The target is a bacterial thioesterase of the PaaI family. The site considered here combines hydrophobic side chains on helices, a stretch of strand carrying a tryptophan and a glutamate, and a loop containing proline and glycine whose backbone is available for hydrogen bonds.

Target sequence: MSLIPDSELSGYAKLIGYRLMRWEPDFAEIVLDLGPEHHNRGHVAHGGVLATLIDTACGFAGCWAPPGESRAAVTLSMTTQFLAPAKSGRLIATGRRVGGGRGVFFATAEIRDADGAVVARGEGVFRYRDSSNRP

The binder is a nanobody, with this starting sequence: QVQLVESGGRLVQTGGSLRLSCAASGDTSSVFYIGWFRQAPGKEREFVAAIRTIDGKPYYADSVAGRFTISRDNAKNTVALQMNSLKPEDTAIYYCAAQAILSFSSRKLYWGQGTQVTVSS

The predicted pose of the binder on its target:
Amino acid sequence: MSLIPDSELSGYAKLIGYRLMRWEPDFAEIVLDLGPEHHNRGHVAHGGVLATLIDTACGFAGCWAPPGESRAAVTLSMTTQFLAPAKSGRLIATGRRVGGGRGVFFATAEIRDADGAVVARGEGVFRYRDSSNRP
Amino acid sequence: QVQLVESGGRLVQTGGSLRLSCAASGDTSSVFYIGWFRQAPGKEREFVAAIRTIDGKPYYADSVAGRFTISRDNAKNTVALQMNSLKPEDTAIYYCAAQAILSFSSRKLYWGQGTQVTVSS
């Protein structure tokens, strides 16, 4: 079950079609059901779509916070390694916060297809935005 | 677009019990966490308890764990805080709060007006 309802998705999230499925301390799971709109001219998932999943999984993984705290971040840099083509079916991106402090964090992510094969890996550096205090 | 209205705050004796209620209205489908914060005189607002709306997982501050119980009535779209074994240090204004998660870079926070709880010696 998606954790963010369709009415609250950003335009980019709606455009690509990814969904947040799990979100726990230092961890996030993002899924995308591949369709023709995600393909490159070779009829496999566009590298940009895979990079989007890496970015999103990494970002959410570092931004989990318990109630009473607010963590949000922007991407500073990221890398993506494209390891195998993906043509159809569900992609599952898992992200993990692996380090950082109060200002920046580091995360890694991995995309697997429904059979468990690794499609892509990556990592990124993120800057926390200033969080709003409680009133 | 989310509106929160608290009720139930009053004066109680040490060791007593009290139940707070929060009615949520508006576009509540976007709410990821809903729960309670409190602010004692001269102190910063602090977290008390919350429920993650998708699965009902409860969270409690250490200072209230075992004494307070948070619950949600999905049919009435209300969140309640049952407070037992009350102590003078629980004296505070209690605020209902809700958080919507829009993306990893964006949050939206909602607050009620607060209800006063006073625990006498």

Residues are numbered sequentially along each chain, not by an antibody scheme. All structures and binding effects described here come from computation, not from experiment.

In the starting model, the binder's CDR3 sets F104 against target D55, T56, G59, F60, C63, A73 and F126, while binder S105 and R107 add hydrogen bonds. Binder F32 and I101 rest on target W23, and binder R52 and K57 form salt bridges with target E24. Binder Y33, F37, F47, A50 and Y59 gather around the target loop at P67 and G68. This is the first working design, and each trial is compared with the working design of the moment.

Trial 1 makes the binder mutations R52→Y and F104→P, and computed binding goes down sharply. In CDR2, R52 pairs with target E24 and hydrogen-bonds to the backbone of target W23, and tyrosine cannot supply its charge. Proline offers less surface than F104 and has no backbone NH. The variant has no reliable modelled pose, so this trial cannot say which mutation is responsible.

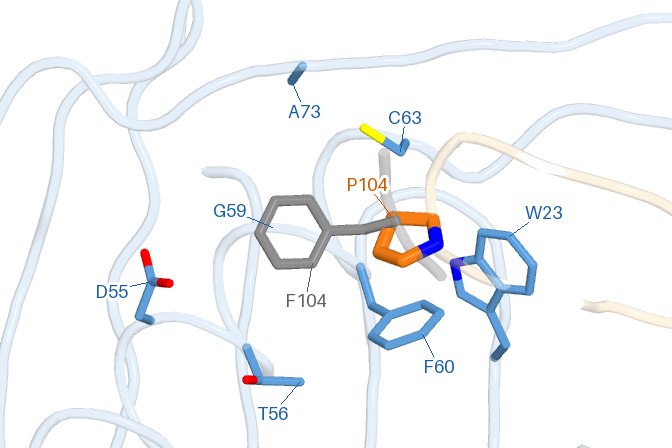
Binder F104→P among target W23, D55, T56, G59, F60, C63 and A73, with the old side chain in gray, the new one in orange and target residues in blue. Each close-up shows one of several predicted models, with close polar atoms joined by dashes; a bond that most other predictions lack is treated as absent in the text.

Trial 2 pairs Y59→Q with F104→D and is predicted to be very harmful. Binder Y59, in CDR2, lies against target P67, so both mutations take an aromatic ring out of the interface. The model cannot place this variant with confidence, but aspartate plausibly fits poorly in a largely nonpolar pocket that already has an acid, target D55, beside it.

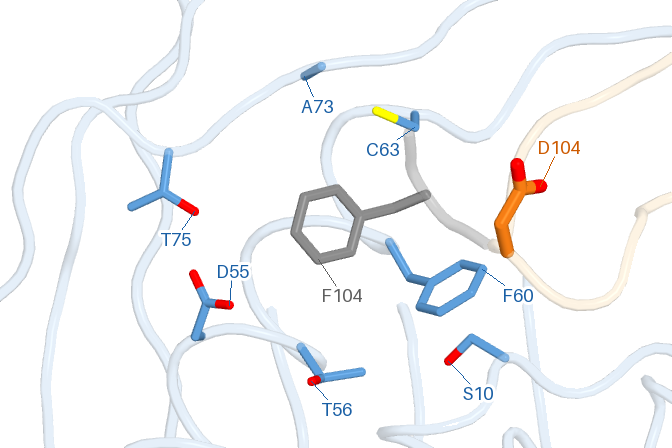
Binder F104→D, laid onto the earlier design's pose, near target D55, T56, F60, C63 and A73.

With R52→S and F104→I, trial 3 is predicted to bind far more weakly. Serine is short and neutral and cannot replace the salt bridge to target E24. Isoleucine keeps position 104 hydrophobic but swaps a flat ring for a branched shape. No dependable pose emerges, and the two effects cannot be separated.

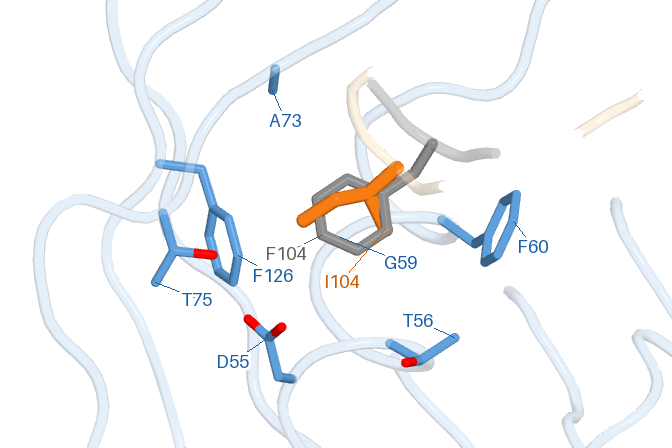
Binder F104→I with target D55, T56, G59, F60, A73 and F126.

In trial 4, L102→Y and F104→M reduce predicted binding. Binder L102, in CDR3, only grazes target I4, so it has little direct contact to lose. Flexible methionine may fill the pocket less well than phenylalanine, or tyrosine may be awkward at 102; the variant's placement is too uncertain to decide. The starting sequence remains the working design.

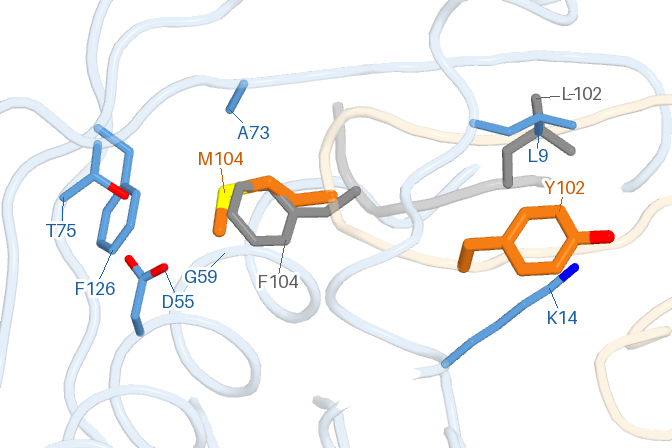
Binder F104→M and L102→Y with target L9, K14, D55, G59, A73 and F126.

Trial 5 introduces I54→T and A100→E, and computed binding goes up. In CDR2, I54 has no steady partner, whereas T54 lies against target M21 and hydrogen-bonds to its backbone. A small side chain with a hydroxyl is a reasonable match for exposed strand backbone. Position 100, in CDR3, makes no lasting contact as either alanine or glutamate.

The pose also shifts. Binder Q99 and S105 gain hydrogen bonds to the backbone of target G68 and A73 respectively, and binder R107 comes against target W23. The bonds from binder Y33 to target A65 and from binder F104 to target A73 are lost. T54 has the visible new contact, but E100 could act through the shape of CDR3, so the credit belongs to the pair. Both are carried into the working design.

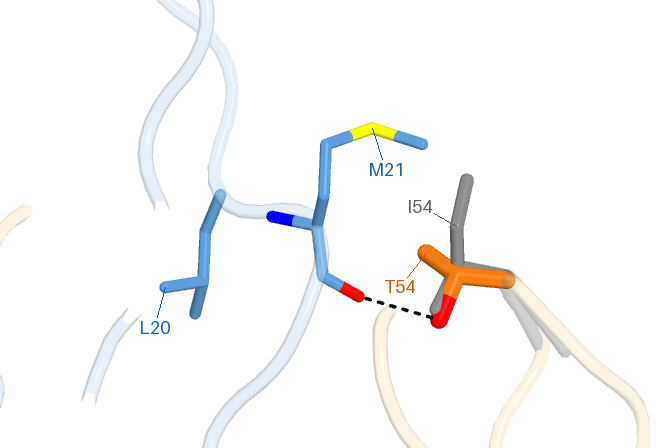
Binder I54→T beside target L20 and M21, with the earlier binder laid onto the variant's pose.

Trial 6, Y33→W with S105→P, is much less likely to bind, by the model. In the working design, Y33 of CDR1 touches target W23 and P67, and S105 hydrogen-bonds to the backbone of target A73. Proline can donate no hydrogen bond and may bend CDR3 unfavorably, while tryptophan adds bulk at 33. With no trustworthy pose for the variant, the cause remains an inference.

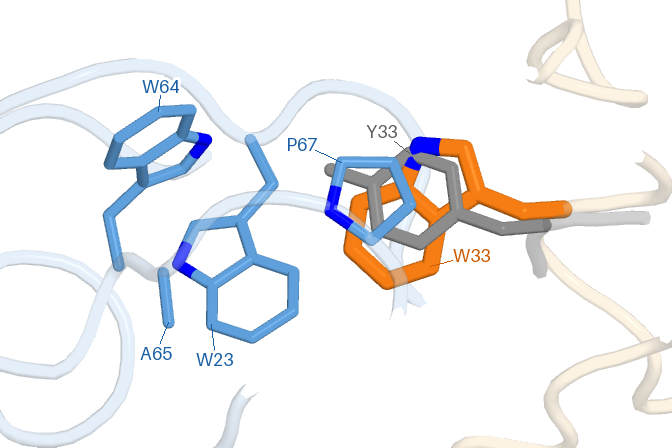
Binder Y33→W with target W23, W64, A65 and P67.

Trial 7 combines S103→I and S105→T, and predicted binding is greatly reduced. Binder S103 just brushes target F60; isoleucine also reaches target S10, A13 and Y18 but sits firmly on none. T105 trades the bond to target A73 for one from its own backbone to target R129. Binder L102 gains contacts with target A13, K14 and Y18, yet binder K57 loses its salt bridge and F104 loses target C63. Two branched residues flanking position 104 may disturb how the loop seats.

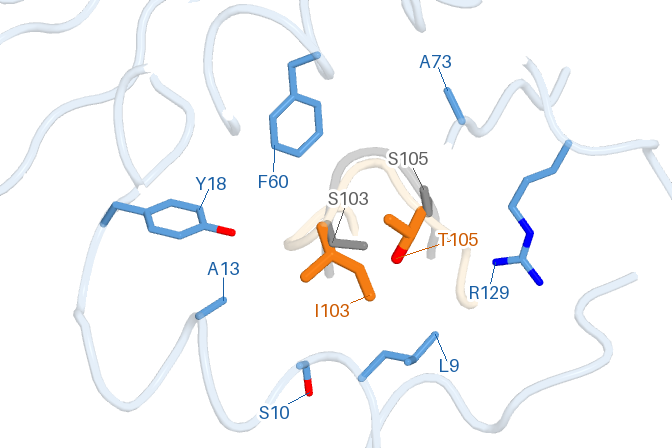
Binder S105→T and S103→I with target S10, A13, Y18, F60, A73 and R129.

In trial 8, Y33→W and S105→Y leave predicted binding essentially unchanged. W33 keeps target P67 but not W23, and Y105 replaces the hydrogen bond to target A73 with glancing contacts at target S10, Y12 and A73. Binder Q99 loses its bonds to target G68 and E69. Possibly in compensation, binder L102 settles on target L9 and K14, and binder S106 bonds to the backbone of target S10. Since tryptophan is tolerated here, proline at 105 becomes the likelier cause of the drop in trial 6. Neither mutation is kept.

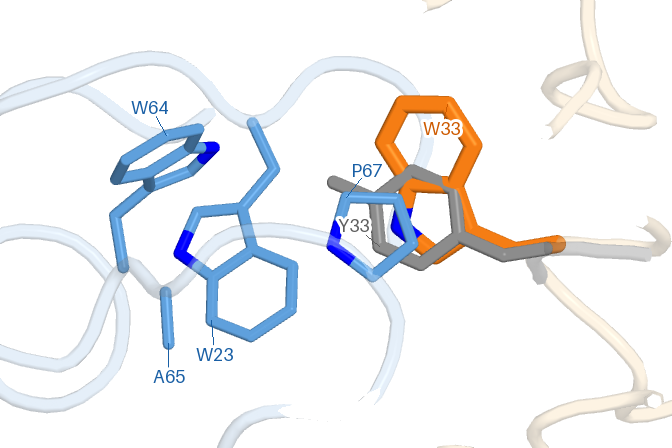
Binder Y33→W in this variant, beside target W23, W64, A65 and P67.

Trial 9 makes F32→I and S103→V, which together are predicted to be very harmful. Binder F32, in CDR1, covers target L20 and W23, and isoleucine may not span that patch as the ring does. Valine again puts a branched side chain where serine lightly meets target F60. The model gives no firm pose with which to check either explanation.

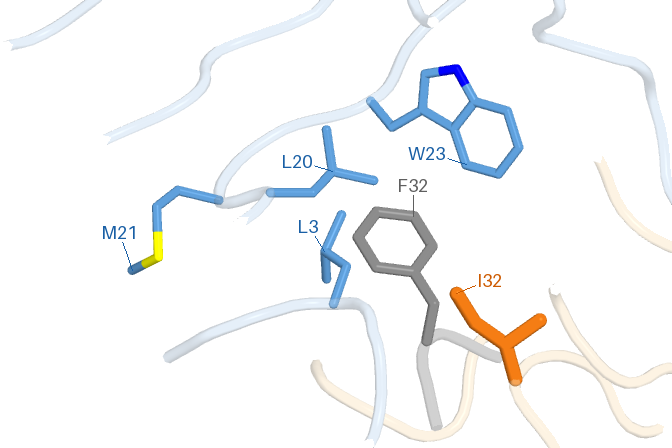
Binder F32→I with target L3, L20, M21 and W23.

With F32→V and S103→N in trial 10, computed binding falls steeply. V32 still reaches target W23 but no longer L20, and N103 only skims target Y18 and F60. The pose moves, restoring the starting design's backbone bonds at binder F104 and S105 while breaking the links from binder T54, K57 and Q99 to target M21, E24 and G68 respectively. A smaller residue at 32 may leave the binder less well braced against the strand, though N103 may contribute.

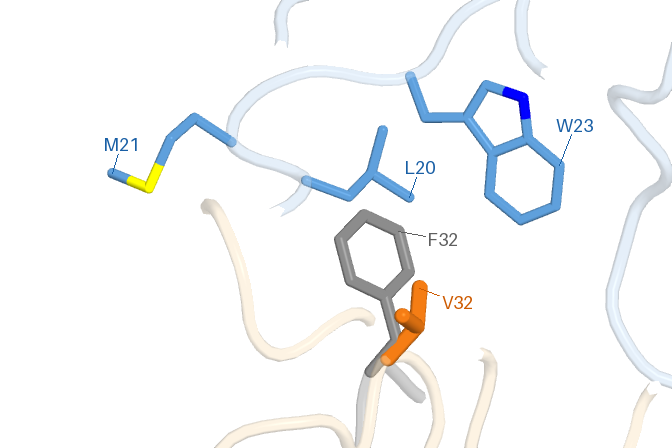
Binder F32→V with target L20, M21 and W23.

Trial 11, R52→K with I101→T, is predicted to bind more weakly. Lysine keeps the charge but makes only faint contact with target W23 and E24, which suggests that arginine's broad guanidinium group is needed to engage backbone and carboxylate together. T101 lies on target L20 and W23, where I101 spans W23 and F60. The K57 salt bridge and the Q99 hydrogen bonds also go, and added packing by binder F47 and L102 does not make up the difference.

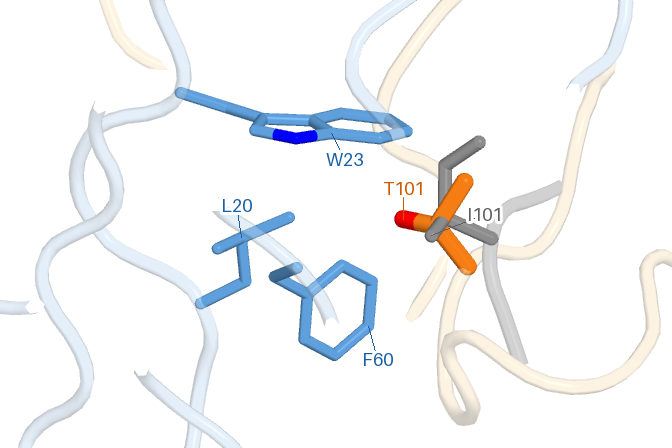
Binder I101→T with target L20, W23 and F60.

Trial 12 brings R52→H and S103→L, and predicted binding is much reduced. Histidine retains only a light touch on target W23, and with K57 also disengaged, target E24 loses both salt bridges. L103 finds real packing on target L9, and binder L102 gains contacts too, but S105 loses its bond to target A73. Extra contact along CDR3 appears not to repay the loss of these polar interactions.

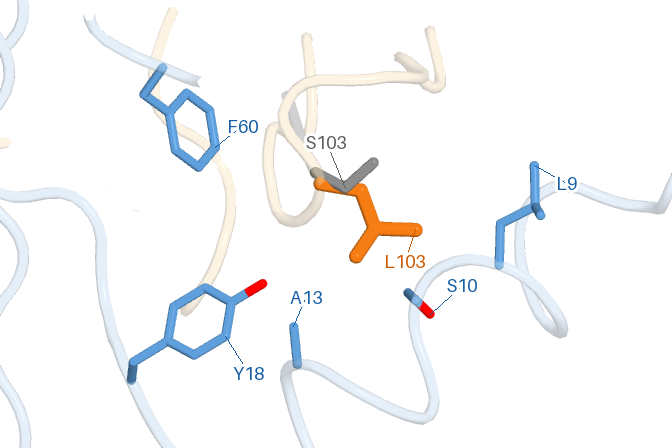
Binder S103→L with target L9, S10, A13, Y18 and F60.

In trial 13, Y33→K and Q99→P make the design far less likely to bind, by the model. Both positions face the same target loop, Y33 at P67 and Q99 at the backbone of G68 and E69. Lysine puts a charge where a ring meets nonpolar surface, and proline removes a hydrogen-bond donor while constraining the base of CDR3. Either could be at fault, and the variant has no convincing pose.

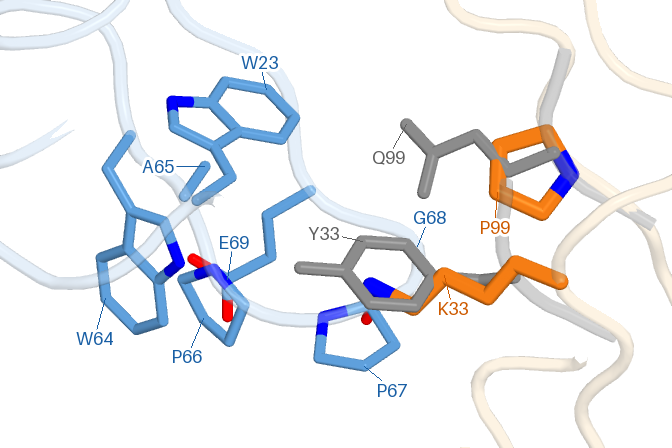
Binder Y33→K and Q99→P, laid onto the earlier design's pose, with target W23 and W64 through E69.

Trial 14 makes T54→M and I101→L, and computed binding goes down. Methionine lies along target M21 and R22 but gives up threonine's hydrogen bond. Leucine, like threonine at 101, contacts target L20 and W23 and misses F60, so hydrophobicity alone does not preserve that contact. Binder Y33, F47 and L102 gain interactions, while K57 loses its salt bridge and Q99 its hydrogen bonds. The cost could come from either mutation.

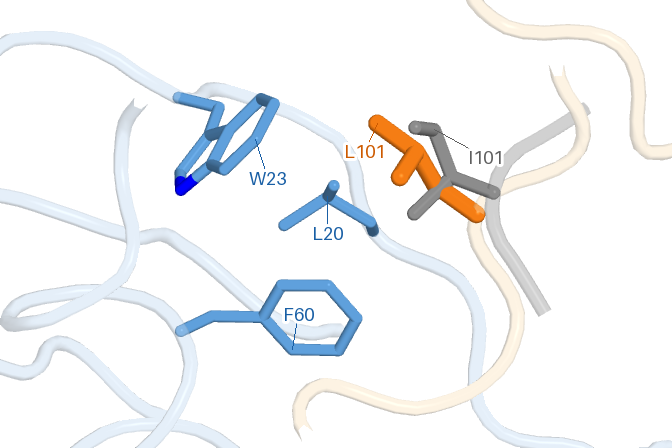
Binder I101→L with target L20, W23 and F60.

Trial 15, F32→D with S103→N, is predicted to bind much more weakly. Aspartate makes no steady contact where phenylalanine covers target L20 and W23, as expected of a small charged group facing a hydrophobic patch. N103 again only brushes target Y18 and F60. The pose shifts, with binder F37 and Q99 losing their holds on target G68, and T54 its bond to target M21.

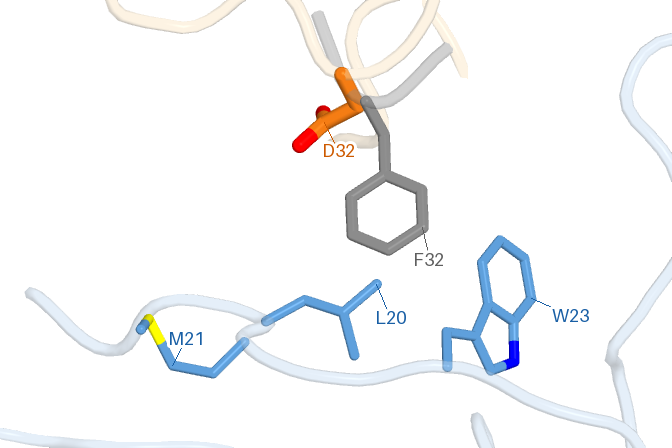
Binder F32→D with target L20, M21 and W23.

In trial 16, the pair R52→L and I101→F is predicted to be harmful. F101 keeps both of isoleucine's partners, target W23 and F60, whereas L52 has no stable contact at all. The K57 salt bridge and Q99 hydrogen bonds disappear as well. The contacts point toward the missing arginine, although the larger ring at 101 is not tested alone.

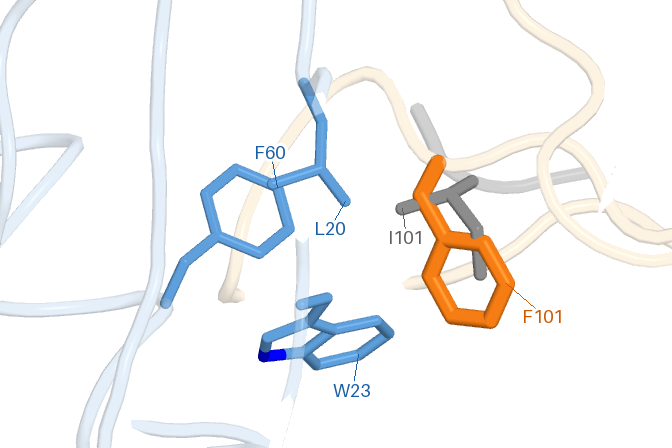
Binder I101→F with target L20, W23 and F60.

Trial 17 combines T28→I and F104→P, and predicted binding is improved. Position 28, in CDR1, has no steady target contact before or after. P104 keeps target T56, G59, F60 and C63 and gives up D55, A73 and F126. Meanwhile binder L102 comes to rest on target L9 and K14 and forms a backbone hydrogen bond to target Y18, and binder F37 leaves target G68.

Proline may hold CDR3 in a suitable shape while still offering a nonpolar ring to the target helix. The contacts alone do not explain the gain, since similar L102 contacts appear in variants that fare worse, and an indirect effect of I28 cannot be excluded. The contrast with trial 1 suggests that the loss there comes from R52→Y, or that proline needs the background established in trial 5. Both mutations join the working design.

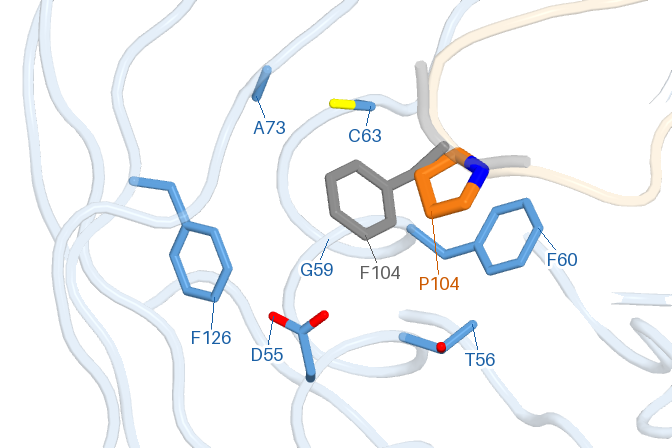
Binder F104→P with target D55, T56, G59, F60, C63, A73 and F126.

Trial 18 introduces F32→K and L102→K, and computed binding drops sharply. Two hydrophobic contacts become positive charges, one facing target L20 and W23 and the other facing target L9 and K14. Lost packing and repulsion from target K14 are plausible causes, but the model settles on no clear pose. Neither mutation is kept.

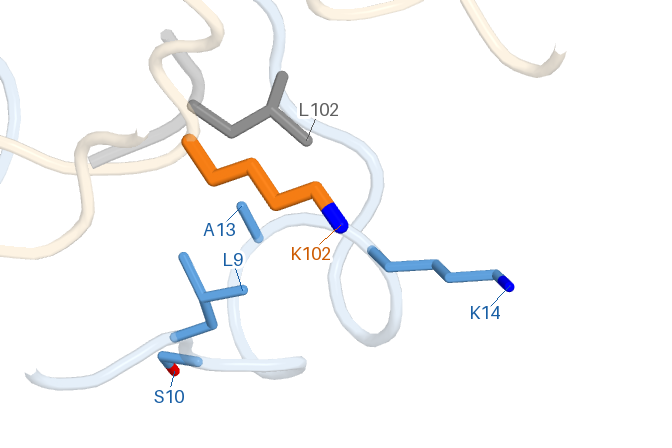
Binder L102→K with target L9, S10, A13 and K14.

The best design overall is that of trial 17, carrying T28→I, I54→T, A100→E and F104→P. It is predicted to bind much more tightly than the start, with moderate confidence in the modelled interface.

Final sequence: QVQLVESGGRLVQTGGSLRLSCAASGDISSVFYIGWFRQAPGKEREFVAAIRTTDGKPYYADSVAGRFTISRDNAKNTVALQMNSLKPEDTAIYYCAAQEILSPSSRKLYWGQGTQVTVSS

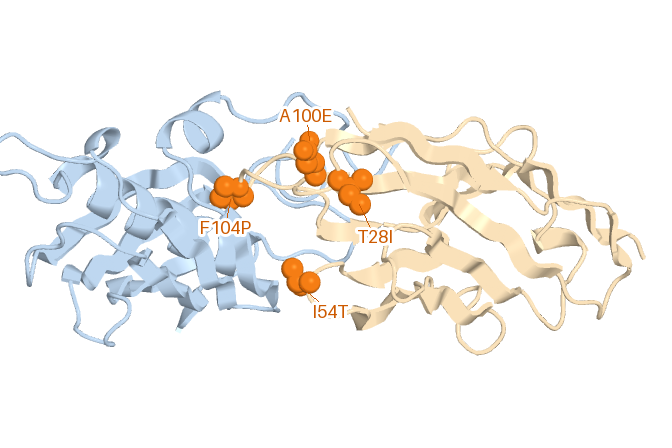
The whole final complex, with the target in pale blue, the binder in pale orange and the side chains that differ from the start as orange spheres.

The predictions favor a binder that holds the target's strand, helices and loop together, although every mutation comes in a pair and preferences at single positions are therefore inferred. At the strand, they favor phenylalanine at binder 32 over target L20 and W23, and isoleucine at 101 spanning target W23 and F60. They also favor R52 and K57 paired with target E24: every variant that replaces R52, even with lysine, is predicted to bind more weakly. T54 and E100 are favored as a pair, though the T54 hydrogen bond is not among the final contacts.

At the helices, the predictions favor leucine at binder 102, a small serine at 103 and a nonpolar ring at 104, either phenylalanine or, in the final background, proline. Around target P67, the model keeps aromatic side chains at binder 33, 47 and 59, while Q99, S105 and R107 hydrogen-bond to nearby target backbone. There is some latitude here, since W33 with Y105 is predicted to be harmless. Binder E44, R107, K108 and L109 also meet the target's N-terminal segment, but no trial mutates them.

The predictions disfavor variants with charges at binder 32, 33, 102 or 104, smaller side chains at 32, larger ones at 103, isoleucine or methionine at 104, or proline at 99 or 105. They also consistently disfavor gaining contacts elsewhere at the cost of the salt bridges to target E24.